# Fitting a nanobody to a lipocalin-like protein

The nanobody covers a patch of β-strands and adjoining loops on its target, a lipocalin-like domain-containing protein from Mesorhizobium. This surface mixes small nonpolar side chains with charged aspartates and lysines.

Target sequence: MPPGEDVPAKYVAFSGIWGGQLDGMYDGKLAVLTITRGGNVTATYAWGDVADNKPGVADGEGKIFGNTLKLRRLPNGADVSAVIQADGTLAVTYGLADRTYTGTFTKQ

Starting nanobody: QWQLVESGGGLVQAGGSLRLSCTASGFSFSKYVMGWYRQTAGNEREWVAFIVYIGITFYADSVKGRFTISRDNAKNTVYLQMNSLKPEDTAVYYCATGPSSSYDEPEYWGQGTPVTVSS

Co-folded model of the target and the binder:
């Protein structure tokens, strides 16, 4: 959903589909689908897991705090946050089962 | 009743191209993730490509750069464009889908379409 109802430009910067690799290995994509003027977000995180041959998707909700988007825990148990960088990339942190993965995602 | 029907398989020479189709019925296609898998005799099914309802795609390393998955929600159809085919791509190709909330294991499978790549 495109932003357009008085959504601050700093929140609009998060919109779209972002892709990258967590820890340089695990393909992931974050789609930020809706953003309200209060910074509430709907999003989808999708992954291609080559090790298990089990690609997947999880829908979620979250909120923008300053330069950070933080999702509620996703249905697969993951905690995802993303920091918008000055160069227009997202620094993504993905937490699952006591392990943390990081990666730089670019707008697709 | 959910149905997935694959088509487009056949015999092709190495380096050639094929386009597989999978037509879905009996469910709300636009809300589901779709995948292509392949299987050689005596082996487990191998994931090939995955497309989410919002157009996000992933590929197995063995096919990246050669295969493209796409979907046409108006036609309830998912496609696999296979270019630069190799003999190792010889398999029965299956289309599969599962619930939209979390897709770990497909629940519904087509009957498969055989692809043979000759050297």
């Amino acid at each position: 959903m495109p932003p357009g109802e008085d959504v601050p430009a700093k929140y609009v910067a998060f919109s779209g589909i972002w892709g990258g690799q967590l820890d340089g290995m695990y393909d992931g994509k974050l789609a930020v689908l809706t953003i309200t003027r209060g910074g509430n977000v709907t999003a989808t995180y999708a992954w291609g897991d080559v090790a298990d041959n089990k690609p997947g998707v999880a829908d979620g909700e979250g909120k923008i705090f300053g330069n950070t988007l933080k999702l509620r825990r996703l249905p697969n148990g993951a905690d995802v946050s993303a920091v918008i960088q000055a160069d227009g990339t997202l620094a993504v942190t993905y937490g699952l089962a006591d392990r943390t993965y990081t990666g730089t995602f670019t707008k697709q | 009743q959910w149905q997935l029907v694959e088509s487009g398989g056949g015999l092709v020479q190495a380096g050639g191209s094929l386009r597989l189709s999978c037509t879905a019925s009996g469910f709300s296609f636009s809300k589901y993730v779709m995948g292509w898998y392949r299987q050689t005799a005596g082996n487990e099914r191998e994931w090939v490509a995955f497309i989410v309802y919002i157009g996000i795609t992933f590929y197995a390393d063995s096919v990246k750069g050669r295969f493209t998955i796409s979907r046409d929600n108006a036609k309830n159809t998912v496609y696999l464009q296979m270019n630069s085919l190799k003999p190792e791509d010889t398999a029965v190709y299956y289309c599969a889908t599962g619930p939209s909330s979390s897709y770990d294991e497909p629940e519904y499978w087509g009957q498969g379409t055989p692809v043979t790549v000759s050297s």

Residues are numbered sequentially along each chain, without an antibody numbering scheme. All structures and binding effects here are computed predictions, not laboratory measurements. Each variant mutates the parent sequence, meaning the best binder so far.

## 1. F50M

Problem: Binder F50, in CDR2, rests against target P55 and G56. What happens with methionine here?

Solution: The modelled interface is essentially unchanged, and F50 stays. Methionine meets the same residues, suggesting that a sizeable nonpolar chain can stand in for the ring.

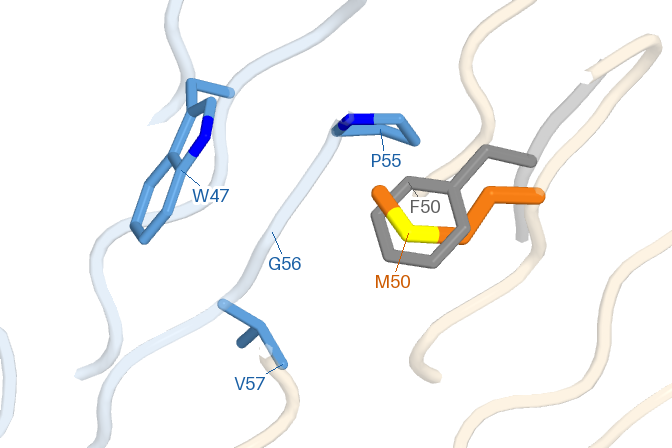
F50M is shown with the old side chain in gray, the new in orange, and target W47, P55, G56 and V57 in blue. In every panel, a dashed line is a polar contact in that particular model; only those that persist from model to model count as bonds in the text.

## 2. Y53V

Problem: Binder Y53, in CDR2, hydrogen-bonds to target D59. How does valine fare?

Solution: The modelled interface deteriorates sharply, so Y53 is kept. No reliable binding pose emerges. Valine's side chain cannot hydrogen-bond, which plausibly costs the binder an anchor.

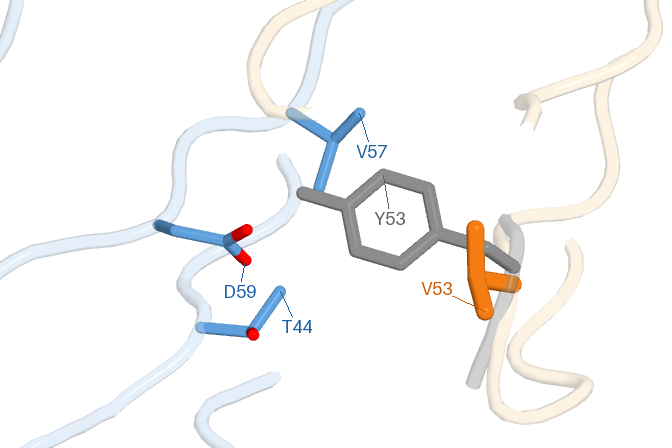
Y53V is shown with target T44, V57 and D59.

## 3. S101D

Problem: In CDR3, binder S101 grazes target V57, A58, D59 and P75. What does aspartate do?

Solution: It causes a large deterioration in the modelled interface and is dropped. The binder cannot be placed with confidence, so repulsion between the new carboxylate and target D59 is only a plausible explanation.

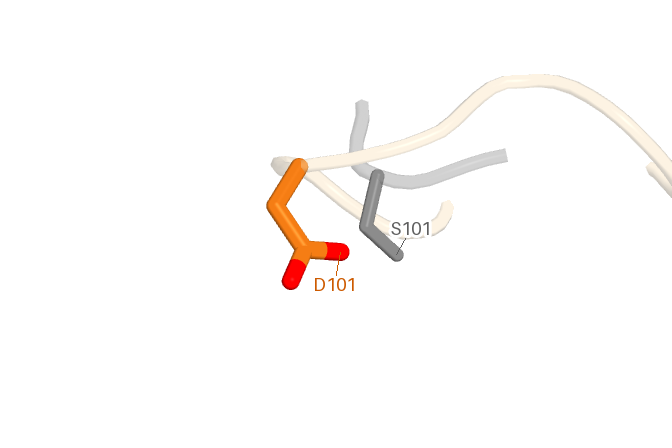
S101D is shown with no target residue near enough to draw.

## 4. S102F

Problem: Binder S102, also in CDR3, lightly brushes target V57. What follows from phenylalanine?

Solution: The modelled interface holds level, and the parent sequence stands. The ring only skims target P55, G56 and V57, apparently finding nowhere to settle.

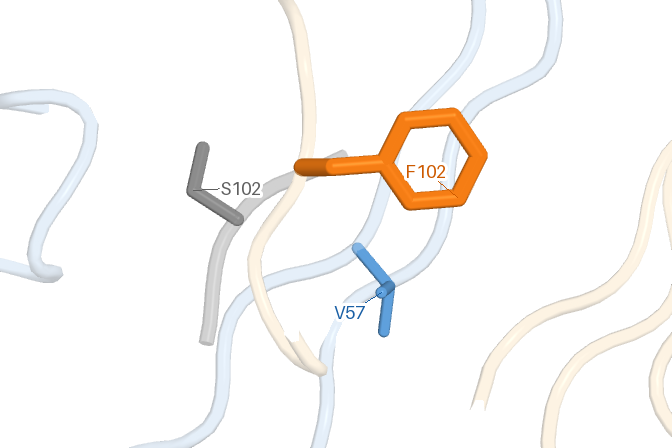
S102F appears beside target V57.

## 5. S102Y

Problem: The same binder serine, with its faint contact to target V57, becomes tyrosine. What is the effect?

Solution: The modelled interface improves, and S102Y enters the parent sequence. Tyrosine lies against target loop residues P75 and N76. Reaching this loop probably supplies the gain. Since phenylalanine does not reach it, the hydroxyl may influence where the ring sits.

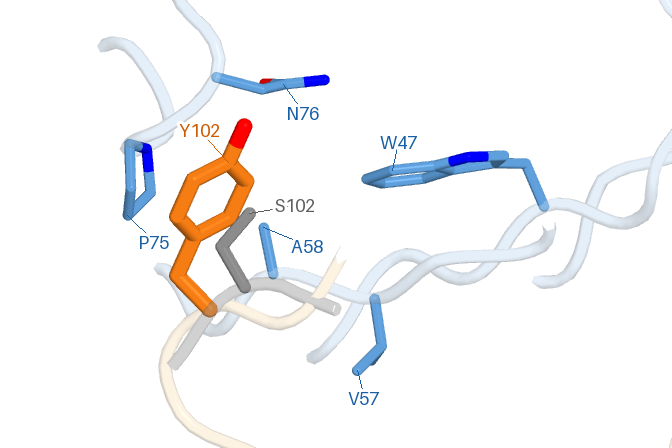
S102Y is shown with target W47, V57, A58, P75 and N76.

## 6. F58M

Problem: Binder F58, in CDR2, spreads across target D27, G28, K29, A46, W47 and G48. How does methionine compare?

Solution: Methionine improves the modelled interface and is carried forward. It keeps target D27, K29, A46 and W47 while leaving the glycines. Elsewhere, binder F50 gains target A46 and binder Y103 meets target V57, although binder D61 comes near the like-charged target D27. A flexible chain may let the neighbouring residues seat better than a rigid ring does.

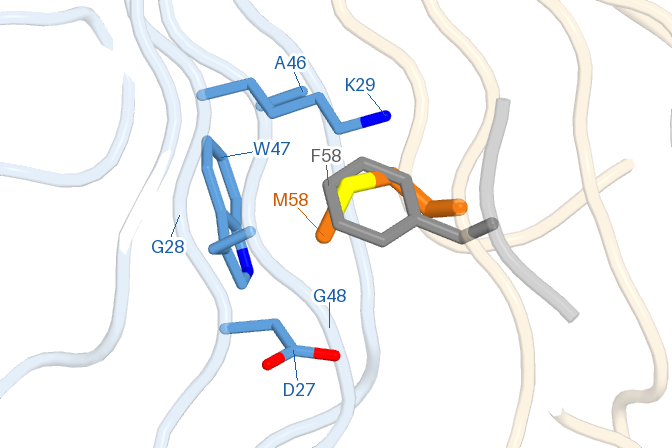
F58M is shown among target D27, G28, K29, A46, W47 and G48.

## 7. F50V

Problem: Binder F50 now covers target A46, P55, G56 and V57. What results from valine?

Solution: The modelled interface deteriorates severely, and F50 remains. Valine makes no lasting target contact, and binder Y103 loses its packing against target V57. Unlike methionine, valine is probably too short to span the gap.

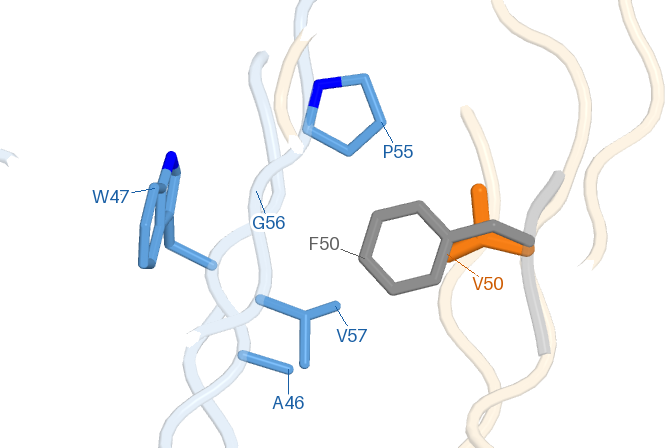
F50V appears with target A46, W47, P55, G56 and V57.

## 8. Y102K

Problem: In the current parent sequence, binder Y102 lies against target W47, A58 and P75. What does lysine change?

Solution: The modelled interface is about as good as before, and tyrosine stays. Lysine retains only target P75, while binder S100 gains a backbone-to-backbone hydrogen bond with target D59. Lysine's long hydrocarbon stem and that bond may together make up for the ring.

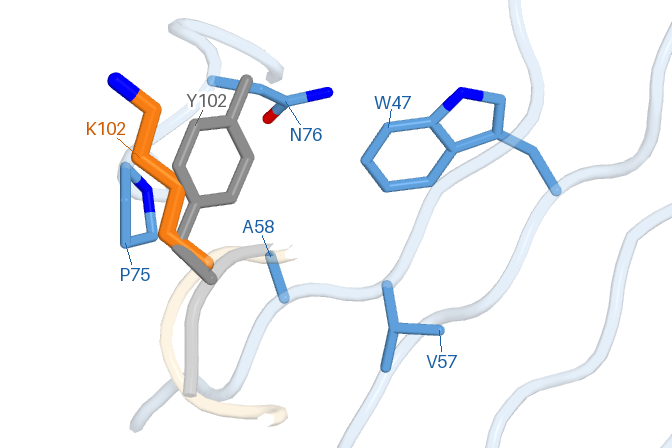
Y102K is shown with target W47, V57, A58, P75 and N76.

## 9. V52T

Problem: Binder V52, in CDR2, presses on target V57. How does threonine do?

Solution: No real change registers in the modelled interface, so V52 is retained. Threonine still meets target V57, and binder I56 adds contacts with target A31 and T44. The branched shape shared by valine and threonine seems sufficient.

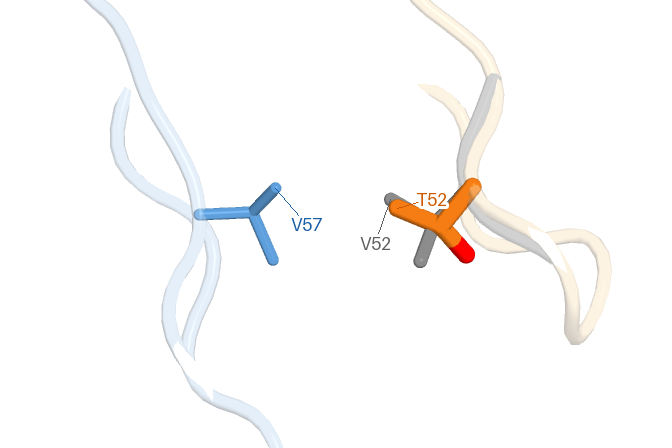
V52T appears beside target V57.

## 10. S28D

Problem: Binder S28, in CDR1, has no persistent contact with the target. What comes of aspartate?

Solution: The modelled interface stays much the same, and the mutation is not adopted. Aspartate also remains clear of the target, presumably leaving its charge in solvent.

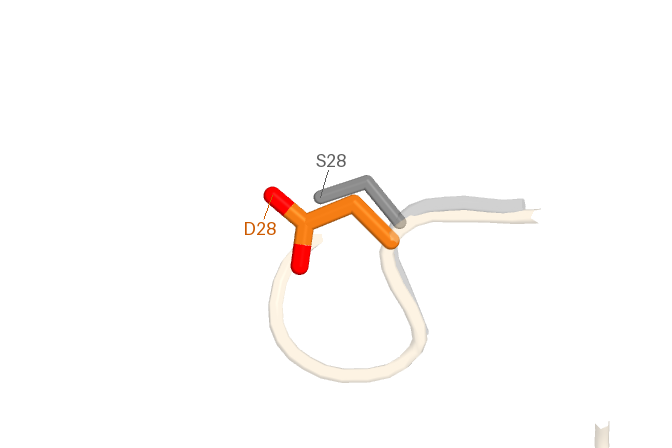
S28D is shown with no target residue within drawing distance.

## 11. G98S+S101R+D104S+E105D

Problem: In the binder's CDR3, G98 has no stable target contact, S101 grazes target V57 and D59, D104 skims target K54, P55 and G56, and E105 forms a salt bridge with target K54. What do these mutations do together?

Solution: The modelled interface improves, and all four join the parent sequence. Binder R101 forms a salt bridge with target D59, and binder D105 preserves the bridge to target K54. Binder S104 brushes target K54 and P55, while S98 still lacks a steady partner. Binder Y103 loses its packing against target V57. The new charge pair is a plausible contributor, consistent with S101D, but no mutation is tested alone, so the credit belongs to the set.

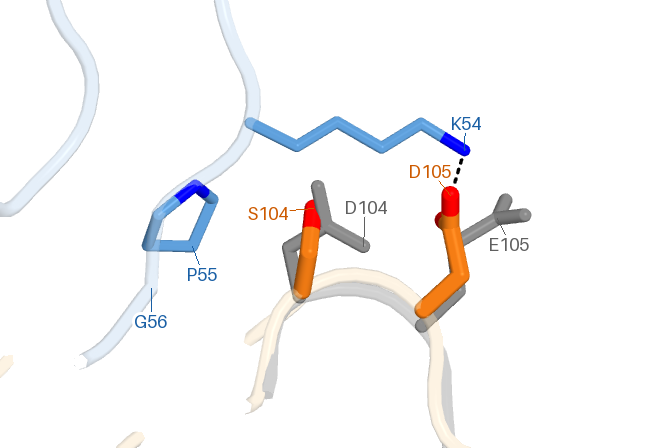
D104S+E105D is shown with target K54, P55 and G56.

## 12. F50H

Problem: Binder F50 contacts target A46, P55, G56 and V57. How does a histidine ring compare?

Solution: With histidine the modelled interface deteriorates, so F50 is kept. Target A46 is lost while the other contacts persist. A smaller, more polar ring likely suits this nonpolar patch less well than phenylalanine or methionine.

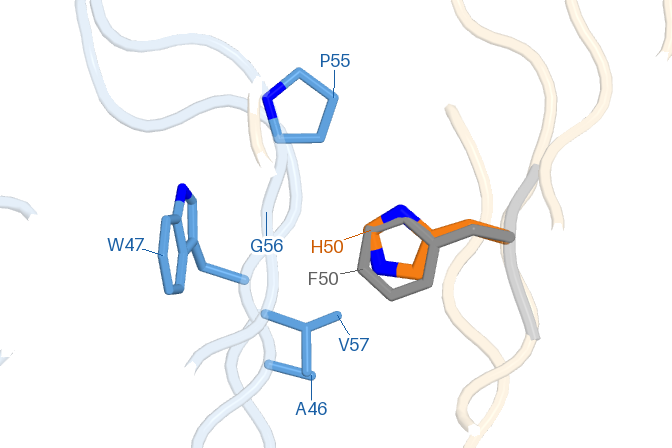
F50H appears with target A46, W47, P55, G56 and V57.

## 13. Y53N

Problem: Binder Y53 still hydrogen-bonds to target D59. What happens with asparagine?

Solution: The modelled interface deteriorates, and the parent sequence stands. Asparagine finds no consistent partner, and binder Y102 loses target A58. Although asparagine can donate hydrogen bonds, it apparently lacks tyrosine's reach.

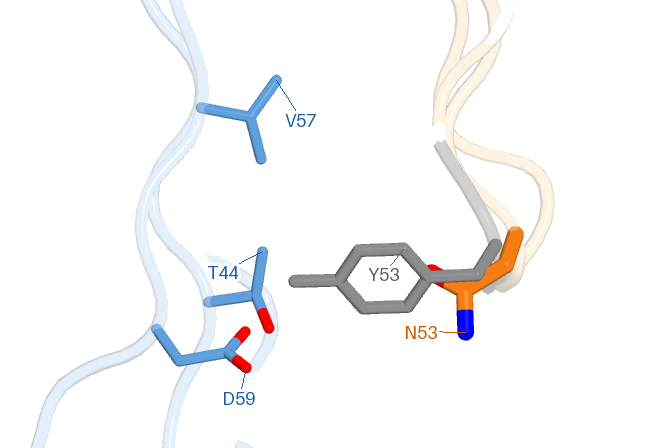
Y53N is shown with target T44, V57 and D59.

## 14. Y102S

Problem: Binder Y102 now sits against target W47, A58, P75 and N76. What does returning to serine do in the altered CDR3?

Solution: The result is a deterioration of the modelled interface, so tyrosine stays. Serine only grazes target V57, A58 and P75. This supports the inference that the position needs to pack against target P75, as both tyrosine and lysine do.

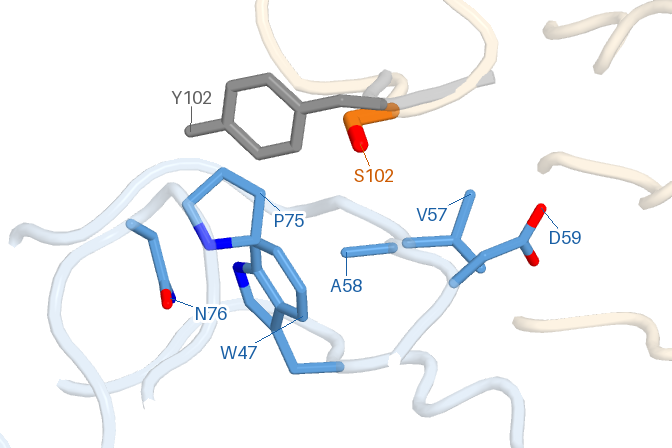
Y102S appears with target W47, V57, A58, D59, P75 and N76.

## 15. V52T+Y53S+R101S+Y102W

Problem: Binder V52 touches target V57, binder Y53 and R101 both engage target D59, and binder Y102 covers target W47, A58, P75 and N76. How does this combination fare?

Solution: The modelled interface deteriorates, and none of the mutations is kept. Binder T52 and W102 preserve their predecessors' contacts, but S53 and S101 both let go of target D59. Binder I54 also loses target T44, and binder I56 loses target I17. Releasing the aspartate is a likely cause, although the individual effects cannot be separated.

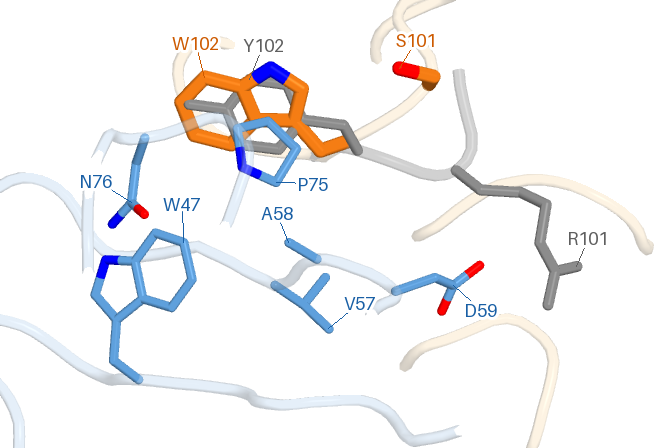
R101S+Y102W is shown with target W47, V57, A58, D59, P75 and N76.

## 16. S104G

Problem: Binder S104 makes only glancing contact with target K54 and P55. What is the effect of glycine?

Solution: The modelled interface deteriorates, leaving S104 in place. Glycine makes the same light contacts, while binder I54 gains target L33 and binder Y102 loses target A58. These shifts do not clearly explain the result, but glycine may make CDR3 too flexible.

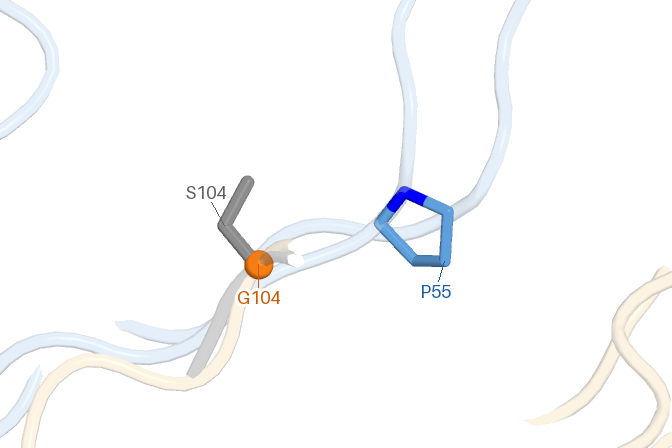
S104G appears beside target P55.

## 17. V33R

Problem: Binder V33, in CDR1, rests on target V57. What follows from arginine?

Solution: The modelled interface deteriorates greatly, and V33 is retained. Arginine still meets target V57, and binder I56 gains target A31, so the contacts alone do not account for the loss. Confining a long, charged side chain at a nonpolar spot is probably costly.

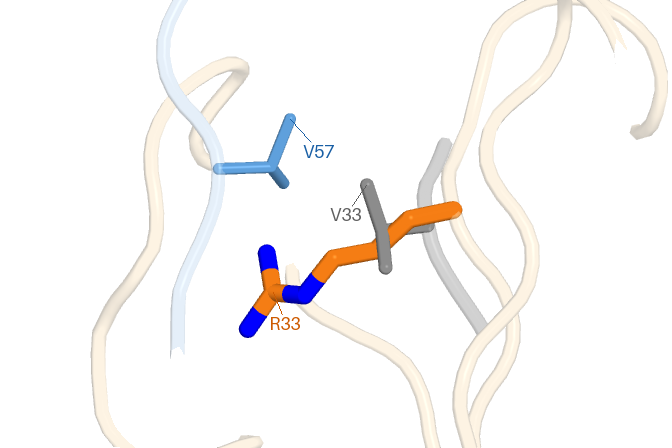
V33R is shown beside target V57.

## What the target wants from a binder

The best design is variant 11, which carries F58M+G98S+S101R+S102Y+D104S+E105D relative to the start. Its modelled interface is greatly improved over the starting one and is confidently predicted.

Final nanobody: QWQLVESGGGLVQAGGSLRLSCTASGFSFSKYVMGWYRQTAGNEREWVAFIVYIGITMYADSVKGRFTISRDNAKNTVYLQMNSLKPEDTAVYYCATSPSRYYSDPEYWGQGTPVTVSS

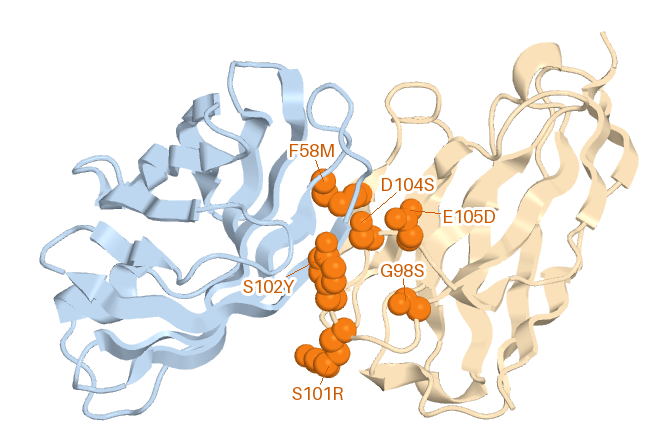
The final complex shows the target in pale blue and the binder in pale orange, with side chains that differ from the start as orange spheres.

The predictions favor a nonpolar core over target A46, P55, G56 and V57. Binder position 50 does best with a large hydrophobic side chain, either phenylalanine or methionine. Beside target V57, compact residues fit: valine at binder position 33, and valine or threonine at 52. At binder position 58, methionine is preferred to phenylalanine. Position 102 benefits from reaching target P75, with tyrosine retained and lysine comparable.

Around this core, the predictions favor partners for the target's charges. Binder Y53 and R101 engage target D59, an acidic residue at binder position 105 pairs with target K54, and binder K64 pairs with target D27. That last pair is never varied, nor are binder W47, I54 and I56, which add packing, or binder T57 and Y103, whose backbones hydrogen-bond to target K29 and V57 respectively.

On the binder, the predictions argue against short or polar residues at 50, short replacements for Y53, aspartate at 101, serine at 102, glycine at 104 and arginine at 33.